Side-chain substitutions in a minibinder against 6-carboxy-5,6,7,8-tetrahydropterin synthase

The target is 6-carboxy-5,6,7,8-tetrahydropterin synthase, an enzyme of queuosine biosynthesis. Its site combines several strands with a helical patch and nearby loops, and the 91-residue minibinder meets it mainly through its first helix, fourth strand and C-terminal tail.

Target sequence: MHSITKTIDFCYGHRLLNYDGQCKHLHGHNGRIEIHVESNSLDEKGMVIDFTVIKETVKTWIDSNMDHRMILSKDDPLIPMLKDAGQPIYVMDSNPTAENIAKLVFNQVKSQGIDVKEIRLWETPTSYSSYSDIN

Starting binder sequence: QPLPSVNEDDLIILLAQLMFRQFEKMRQKYENGELNGPNAIKEGESREERFYEIVNGVPVAVRIIETQDSAVITVRGQGLSLTFPIDYRRR

Predicted starting complex, target first:
Amino acid sequence: MHSITKTIDFCYGHRLLNYDGQCKHLHGHNGRIEIHVESNSLDEKGMVIDFTVIKETVKTWIDSNMDHRMILSKDDPLIPMLKDAGQPIYVMDSNPTAENIAKLVFNQVKSQGIDVKEIRLWETPTSYSSYSDIN
Amino acid sequence: QPLPSVNEDDLIILLAQLMFRQFEKMRQKYENGELNGPNAIKEGESREERFYEIVNGVPVAVRIIETQDSAVITVRGQGLSLTFPIDYRRR
Repeated sequence: MHSITKTIDFCYGHRLLNYDGQCKHLHGHNGRIEIHVESNSLDEKGMVIDFTVIKETVKTWIDSNMDHRMILSKDDPLIPMLKDAGQPIYVMDSNPTAENIAKLVFNQVKSQGIDVKEIRLWETPTSYSSYSDIN
Repeated sequence: QPLPSVNEDDLIILLAQLMFRQFEKMRQKYENGELNGPNAIKEGESREERFYEIVNGVPVAVRIIETQDSAVITVRGQGLSLTFPIDYRRR
């Protein structure tokens, strides 16, 4: 079993709806995504996957869609006001928890043809949320 | 006609803008090698910046308290005060 990890950094703001803790208020993170890929075999260049493939697909998508944005649930009443003010946002179908953001990124990476094993999102230097498929 | 005023939504918009300006400042320091330079914030230190922004003709006081790993942005105007914490996630 061979494995590689690529990290991608981005910054975002968010809040959680229907929550009684501190995360119900807008706050921001300089987040880090870890992209874990595994393979039992290597390609003709001796790689699990070329890191440039991840950079050209996943990093490009993150930079275009999530970086420097407010990530908000589709039900968030702030969306019209922020859009009218010209504030860049990214709208999710679910509450923008670290878990749901990691799952969103996982699904995006899969849709781009990368057989990702696990996505980790670090919102702080000491904590991450992880998403992976069950076999 | 109502006098110029600032409400909570106006402050939220300002805070969002200030947050991303602060992230961009930190990113530029990282890229320029300035996180460890002579003017860098040292471990255990905080640095405070204060200024005003004009929102709908009203001055809003801005206070940013920054550490190596974080910043807290506070805006205050017309009796309202909102605070927006951010984590830098050091690189």

All structures here are computed, and every statement about binding is a prediction from the modeled interface, not a measurement. Each variant is made from and compared with the parent, meaning the best design so far, and its substitutions carry forward only if it becomes the new parent.

1. Changing binder Ile86 to Val is predicted to be neutral. This fourth-strand isoleucine only grazes target Gly28, and valine makes no consistent contact. A slightly smaller branched, nonpolar side chain seems adequate, but the parent keeps Ile86.

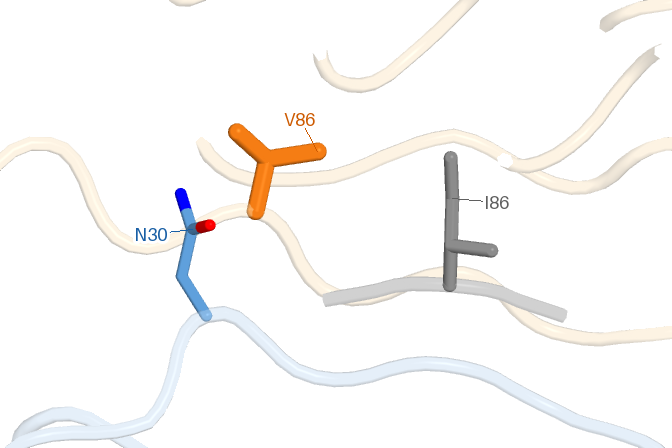
Ile86 to Val near target Asn30, with the old binder laid onto the new pose, the old side chain gray, the new one orange and target residues blue. Only one of the repeated predictions is pictured each time, with dashes for its possible hydrogen bonds; the text goes by what most predictions agree on, which may be fewer bonds.

2. Gln17 to His, in the binder's first helix, is predicted to leave binding about the same. Both side chains merely brush target Gln87, so there is probably little to gain or lose in the exchange.

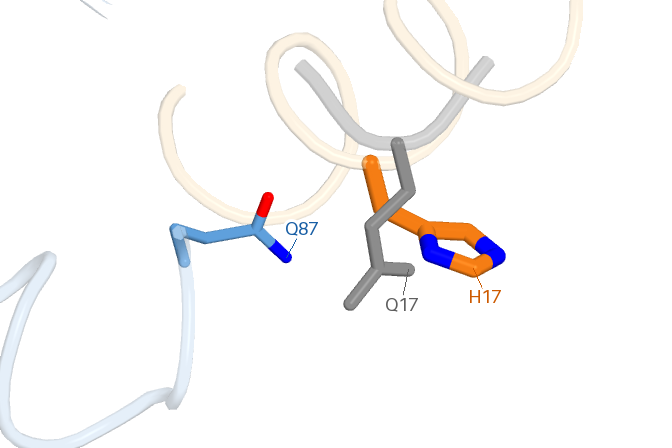
Gln17 to His beside target Gln87.

3. In the binder's tail, Arg90 to Tyr is predicted to improve binding. Arginine has no lasting contact with the target, whereas tyrosine rests against target Asn30. A flat ring may settle on this strand surface more readily than a long, flexible, charged chain. This variant becomes the parent.

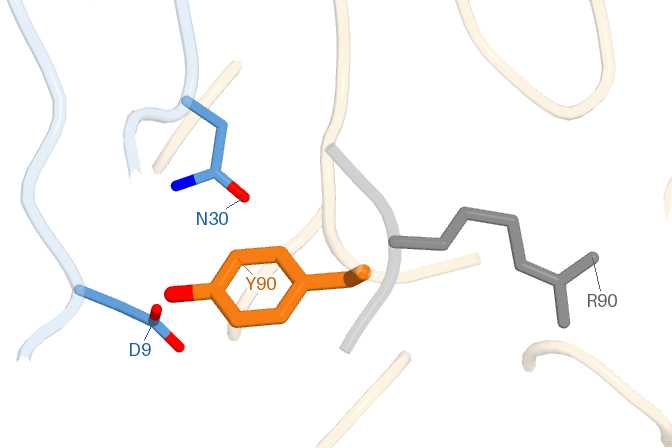
Arg90 to Tyr with target Asp9 and Asn30.

4. Binder Phe20 to Val together with Glu24 to Leu is predicted to be strongly deleterious. In the parent, Phe20 lies against target Cys11, Tyr12, His68 and Arg69, while Glu24 just reaches His68. The variant cannot be placed reliably on the target, so its contacts are unknown. Losing the large ring is the likelier cause, although the substitutions are not tested separately.

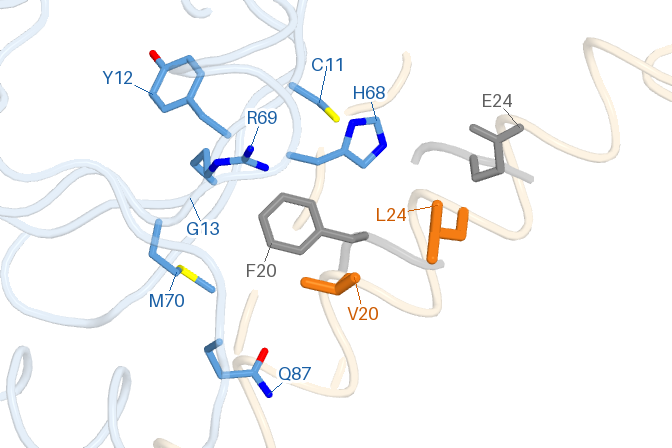
Phe20 to Val and Glu24 to Leu, with target residues including Cys11, Tyr12, His68 and Arg69.

5. Binder Asp9 to Phe is predicted to make little difference. The ring keeps the contact with target Met81 and adds Leu78, and binder Phe20 gains target Met70. However, binder Ile12 loses target Met81 and binder Phe84 loses target His27, so the gains and losses may cancel.

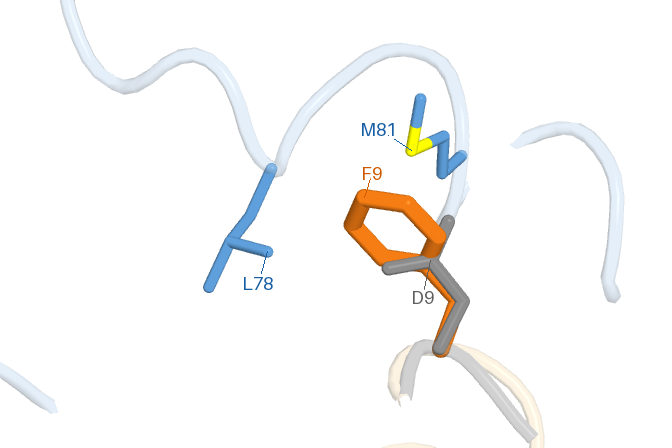
Binder Asp9 to Phe beside target Leu78 and Met81.

6. The helix substitution Phe23 to Asn is predicted to impair binding. The binder's ring spans target Cys11, Gly28, His29 and Asn30. Asparagine stays against Cys11 and hydrogen-bonds to Asn30, which apparently does not repay the lost coverage. Binder Arg89 also loses its backbone hydrogen bond to target Asn30.

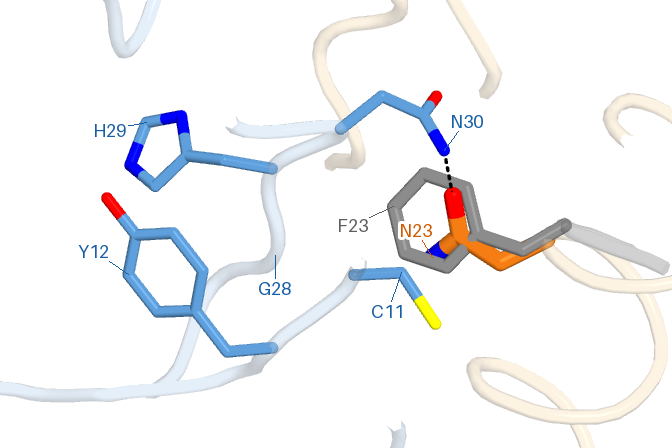
Phe23 to Asn among target Cys11, Tyr12, Gly28, His29 and Asn30.

7. Pairing Phe84 to Val with Ile86 to Tyr in the binder's fourth strand is predicted to impair binding severely. Phe84 sits against target Leu26, His27 and Met70, but neither new side chain holds a contact. The backbone hydrogen bonds from binder Pro85 and Asp87 to target Gly28 disappear too. This suggests that side-chain changes can loosen the pairing between strands, though either substitution could be responsible.

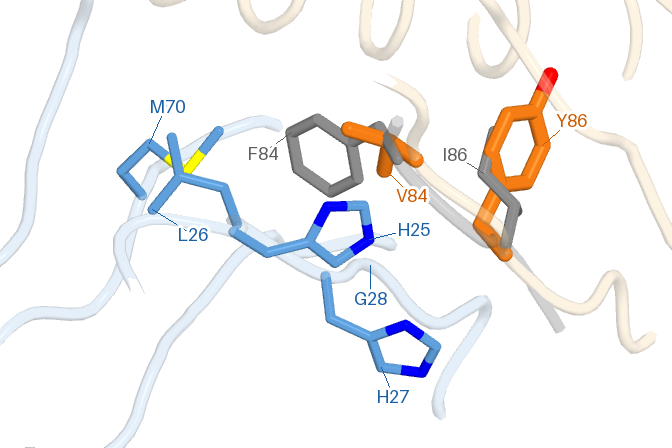
Phe84 to Val and Ile86 to Tyr with target His25, Leu26, His27, Gly28 and Met70.

8. A variant with binder Gln17 to Tyr and Met19 to Leu is predicted to be deleterious. Position 17 still only skims target Gln87. Met19 reaches target Tyr12, Gly13 and Met70, whereas leucine meets Gly28 and Met70. Branched leucine may fit this spot less well than flexible methionine, but an effect of the tyrosine cannot be excluded.

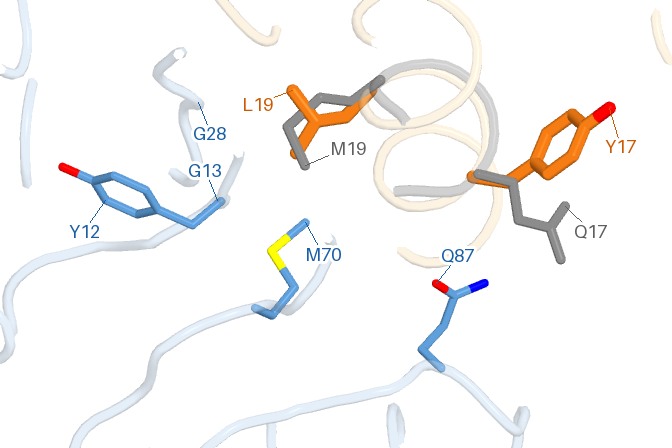
Gln17 to Tyr and Met19 to Leu with target Tyr12, Gly13, Gly28, Met70 and Gln87.

9. Arg89 to Val, in the binder's tail, is predicted to improve binding greatly. Arginine contacts target Asn30, Arg32 and Pro125, putting its positive charge close to that of Arg32. Valine keeps the backbone hydrogen bond to Asn30 and nestles among target Asn30, Gly31, Arg32, Trp122, Glu123 and Thr124. Relief of repulsion and a closer fit probably both contribute, even though binder Phe84 loses some contact. This is the new parent, carrying Val89 and Tyr90.

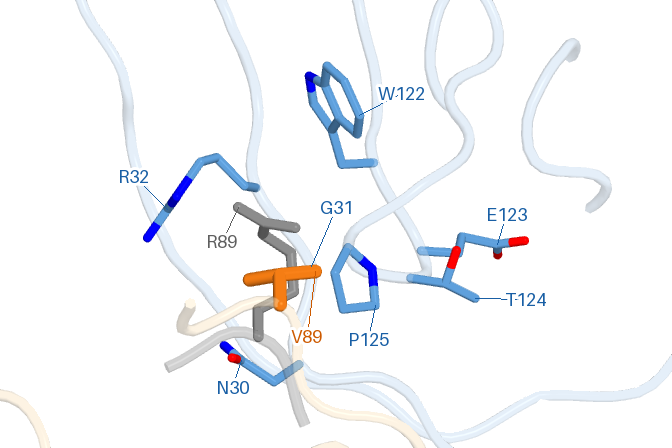
Arg89 to Val with target Asn30 through Arg32 and Trp122 through Pro125.

10. Binder Ile12 to Arg is predicted to be highly deleterious. Isoleucine leans on target Met81, while arginine lies against target Leu26 and Leu78 instead. These neighbors are nonpolar, so the likely cost is placing a charge where nothing compensates for it.

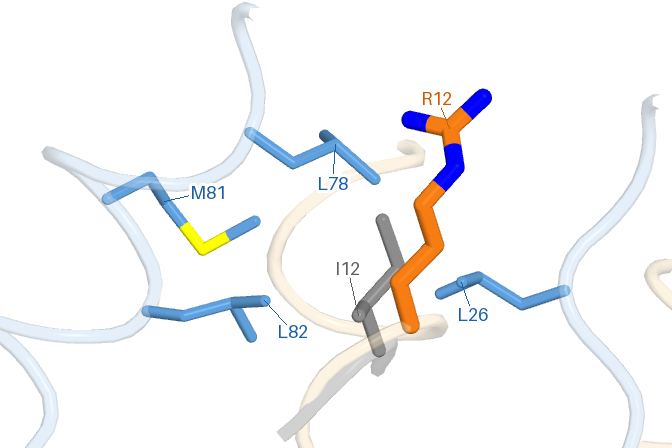
Ile12 to Arg among target Leu26, Leu78, Met81 and Leu82.

11. With binder Tyr88 to Phe, binding is predicted to be essentially unchanged. Tyrosine lightly touches target Asn30, Thr124 and Pro125, and phenylalanine sits more firmly on Asn30, while binder Arg91 loses target Pro125. The hydroxyl appears dispensable.

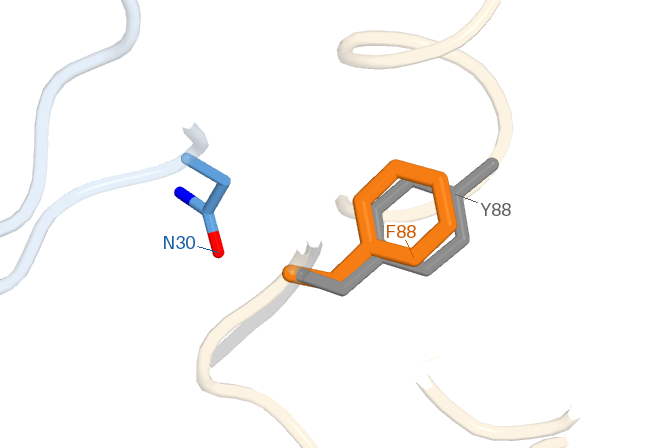
Tyr88 to Phe beside target Asn30.

12. Together, binder Ile86 to Gly and Tyr90 to Asn are predicted to impair binding sharply. Glycine retains little of the contact that Ile86 makes with target Gly28 in this parent. Position 90 leaves target Asn30 to hydrogen-bond with target Asp9, and binder Val89 loses its backbone bond to Asn30. A more flexible strand, the missing ring, or both could account for the result.

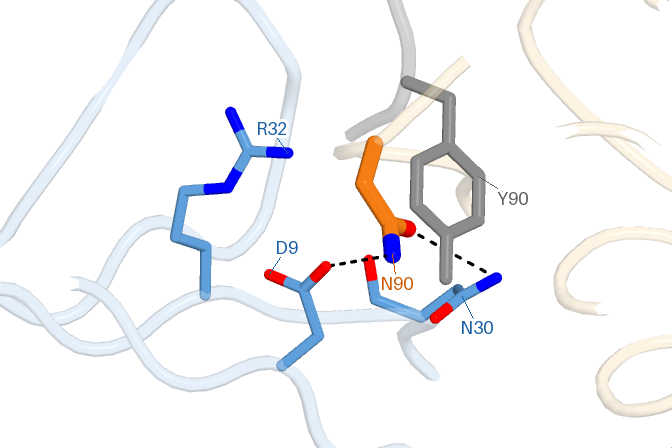
Tyr90 to Asn with target Asp9, Asn30 and Arg32.

13. Changing binder Asp9 to Ile is predicted to be neutral. Either residue contacts target Met81, but with isoleucine here, binder Ile12 and Ile13 lose that methionine. As with phenylalanine, a nonpolar side chain seems to redistribute contacts without a net gain.

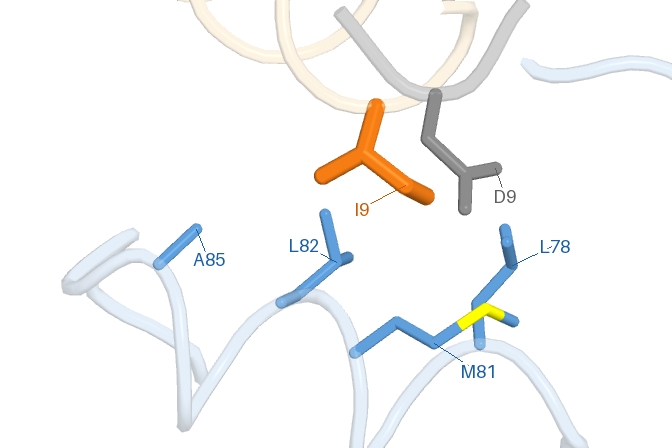
Binder Asp9 to Ile with target Leu78, Met81, Leu82 and Ala85.

14. The binder loop substitutions Asp69 to Leu and Tyr90 to Leu are jointly predicted to impair binding. Position 69 touches target Pro125 either way. Leu90 stays against target Asn30, adds a backbone hydrogen bond to it and reaches target Asp9. The contacts do not explain the decline, and neither substitution is isolated.

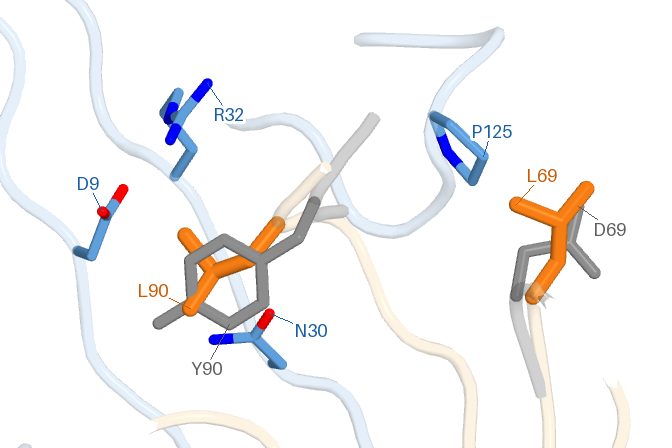
Asp69 to Leu and Tyr90 to Leu with target Asp9, Asn30, Arg32 and Pro125.

15. Binder Asp9 to Ile combined with Ile86 to Gln is predicted to be strongly deleterious. Since Asp9 to Ile alone is neutral in the same parent, the glutamine is implicated. It still meets target Gly28, and the other shifts match variant 13, so contacts offer no explanation. One possibility is that the binder's strand needs a nonpolar, beta-branched residue here to hold its shape, which would fit the earlier tolerance of valine.

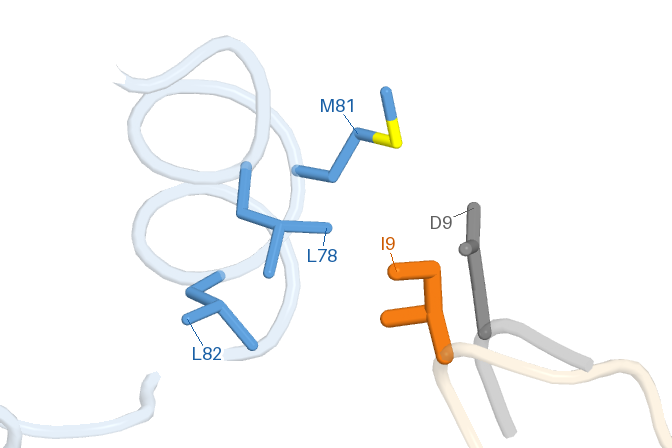
Binder Asp9 to Ile with target Leu78, Met81 and Leu82.

16. Ile12 to Ser in the binder's helix is predicted to impair binding greatly. Serine gives up target Met81 and only brushes Leu26, and binder Val89 loses its backbone bond to target Asn30. With both a small polar and a long charged replacement faring badly, this position appears to need nonpolar bulk.

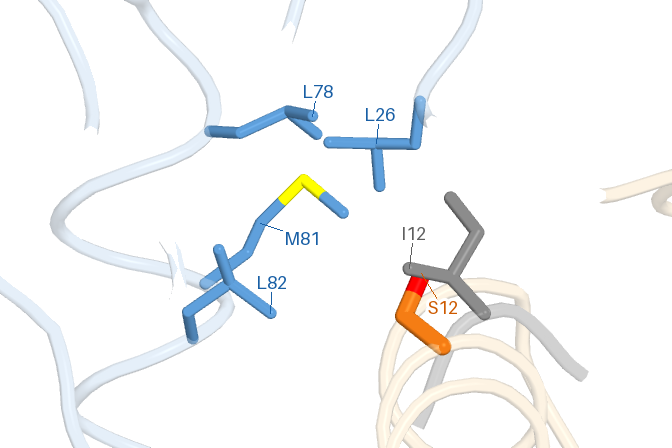
Ile12 to Ser among target Leu26, Leu78, Met81 and Leu82.

17. Binder Phe23 to Tyr is predicted to be severely deleterious. The ring still covers target Cys11, Gly28, His29 and Asn30, and it gains hydrogen bonds to the backbone of Gly28 and His29. Those contacts do not account for the loss. The hydroxyl may crowd the site or cost more to strip of water than its bonds return.

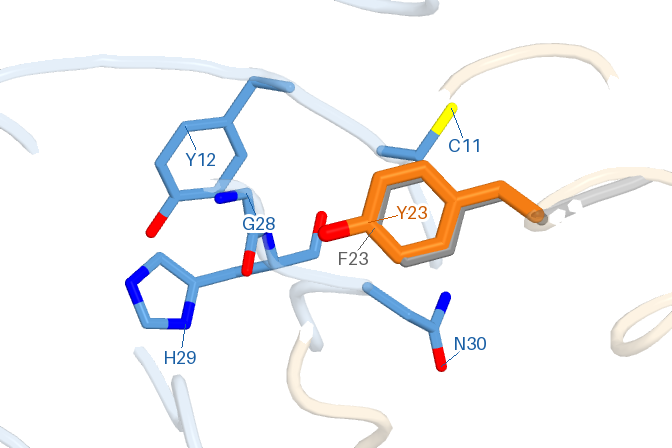
Phe23 to Tyr among target Cys11, Tyr12, Gly28, His29 and Asn30.

18. Combining binder Phe20 to Met with Tyr30 to Phe is predicted to impair binding. Methionine keeps target His68 and Arg69 but loses Cys11, Tyr12 and Met70, while position 30 remains at the fringe, near target Arg32. As in variant 4, the missing ring at position 20 is the plausible cause, though again it is not changed alone.

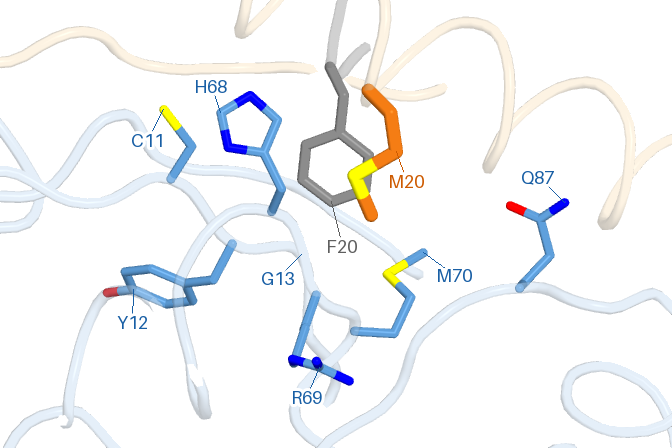
Phe20 to Met, with target residues including Cys11, Tyr12, His68, Arg69 and Met70.

19. Binder Ala16 to Ile together with Phe23 to Gln is predicted to be beneficial. Alanine scarcely reaches target Met70 and Gln87, whereas isoleucine fits against the nonpolar Met70 and Leu82. Gln23 stays against target Cys11 and Asn30, hydrogen-bonds to the backbone of target Tyr12 and His29, and bonds to Asn30 through its own backbone. Binder Phe20 trades target Cys11 and Tyr12 for Pro88 and a backbone bond to His68. Better filling, new polar bonds or both may be responsible, and both substitutions are kept.

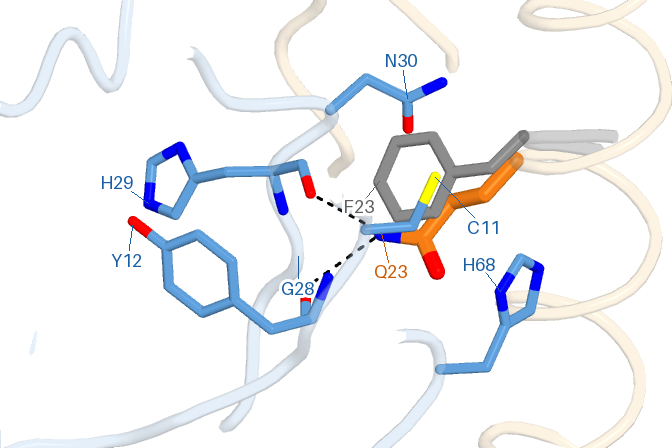
Phe23 to Gln with target Cys11, Tyr12, Gly28, His29, Asn30 and His68.

The best design overall is variant 19, which carries Ala16 to Ile, Phe23 to Gln, Arg89 to Val and Arg90 to Tyr. It is predicted to bind far better than the starting design, and its interface is modeled with confidence.

Final binder sequence: QPLPSVNEDDLIILLIQLMFRQQEKMRQKYENGELNGPNAIKEGESREERFYEIVNGVPVAVRIIETQDSAVITVRGQGLSLTFPIDYVYR

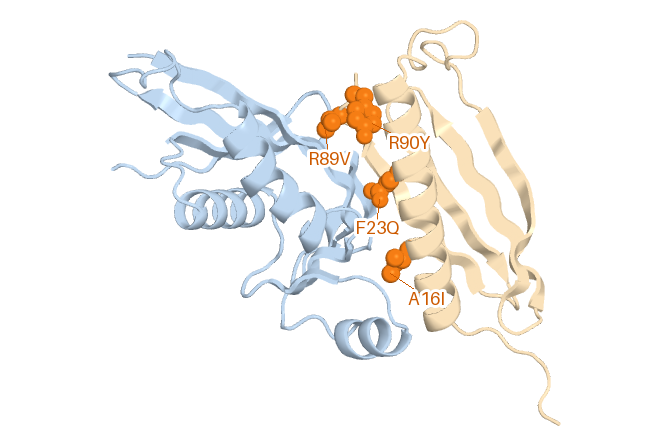
The final complex, with the target pale blue, the binder pale orange and side chains that differ from the start shown as orange spheres.

For this target, the predictions favor a helix with a largely nonpolar face beside a strand whose backbone pairs with target Gly28 and Asn30. On the binder helix, that means Ile12 against target Met81 and, judging from paired substitutions, Met19 and an aromatic Phe20. Ile16, facing target Met70 and Leu82, is favored in combination with Gln23. Along the binder's strand and tail, the preferred pattern is Phe84, a branched nonpolar residue at 86, a compact uncharged one at 89 and tyrosine at 90, with the evidence for Phe84 again coming from a pair. Binder positions 9, 17 and 88 tolerate the single substitutions tried.

The predictions argue against a positive charge next to target Arg32, polar or charged residues at binder position 12, glutamine at 86, and probably smaller side chains at 20 or 84. They also disfavor asparagine and tyrosine at binder position 23 even though both form hydrogen bonds, so an added bond needs to be weighed against how the whole side chain fits.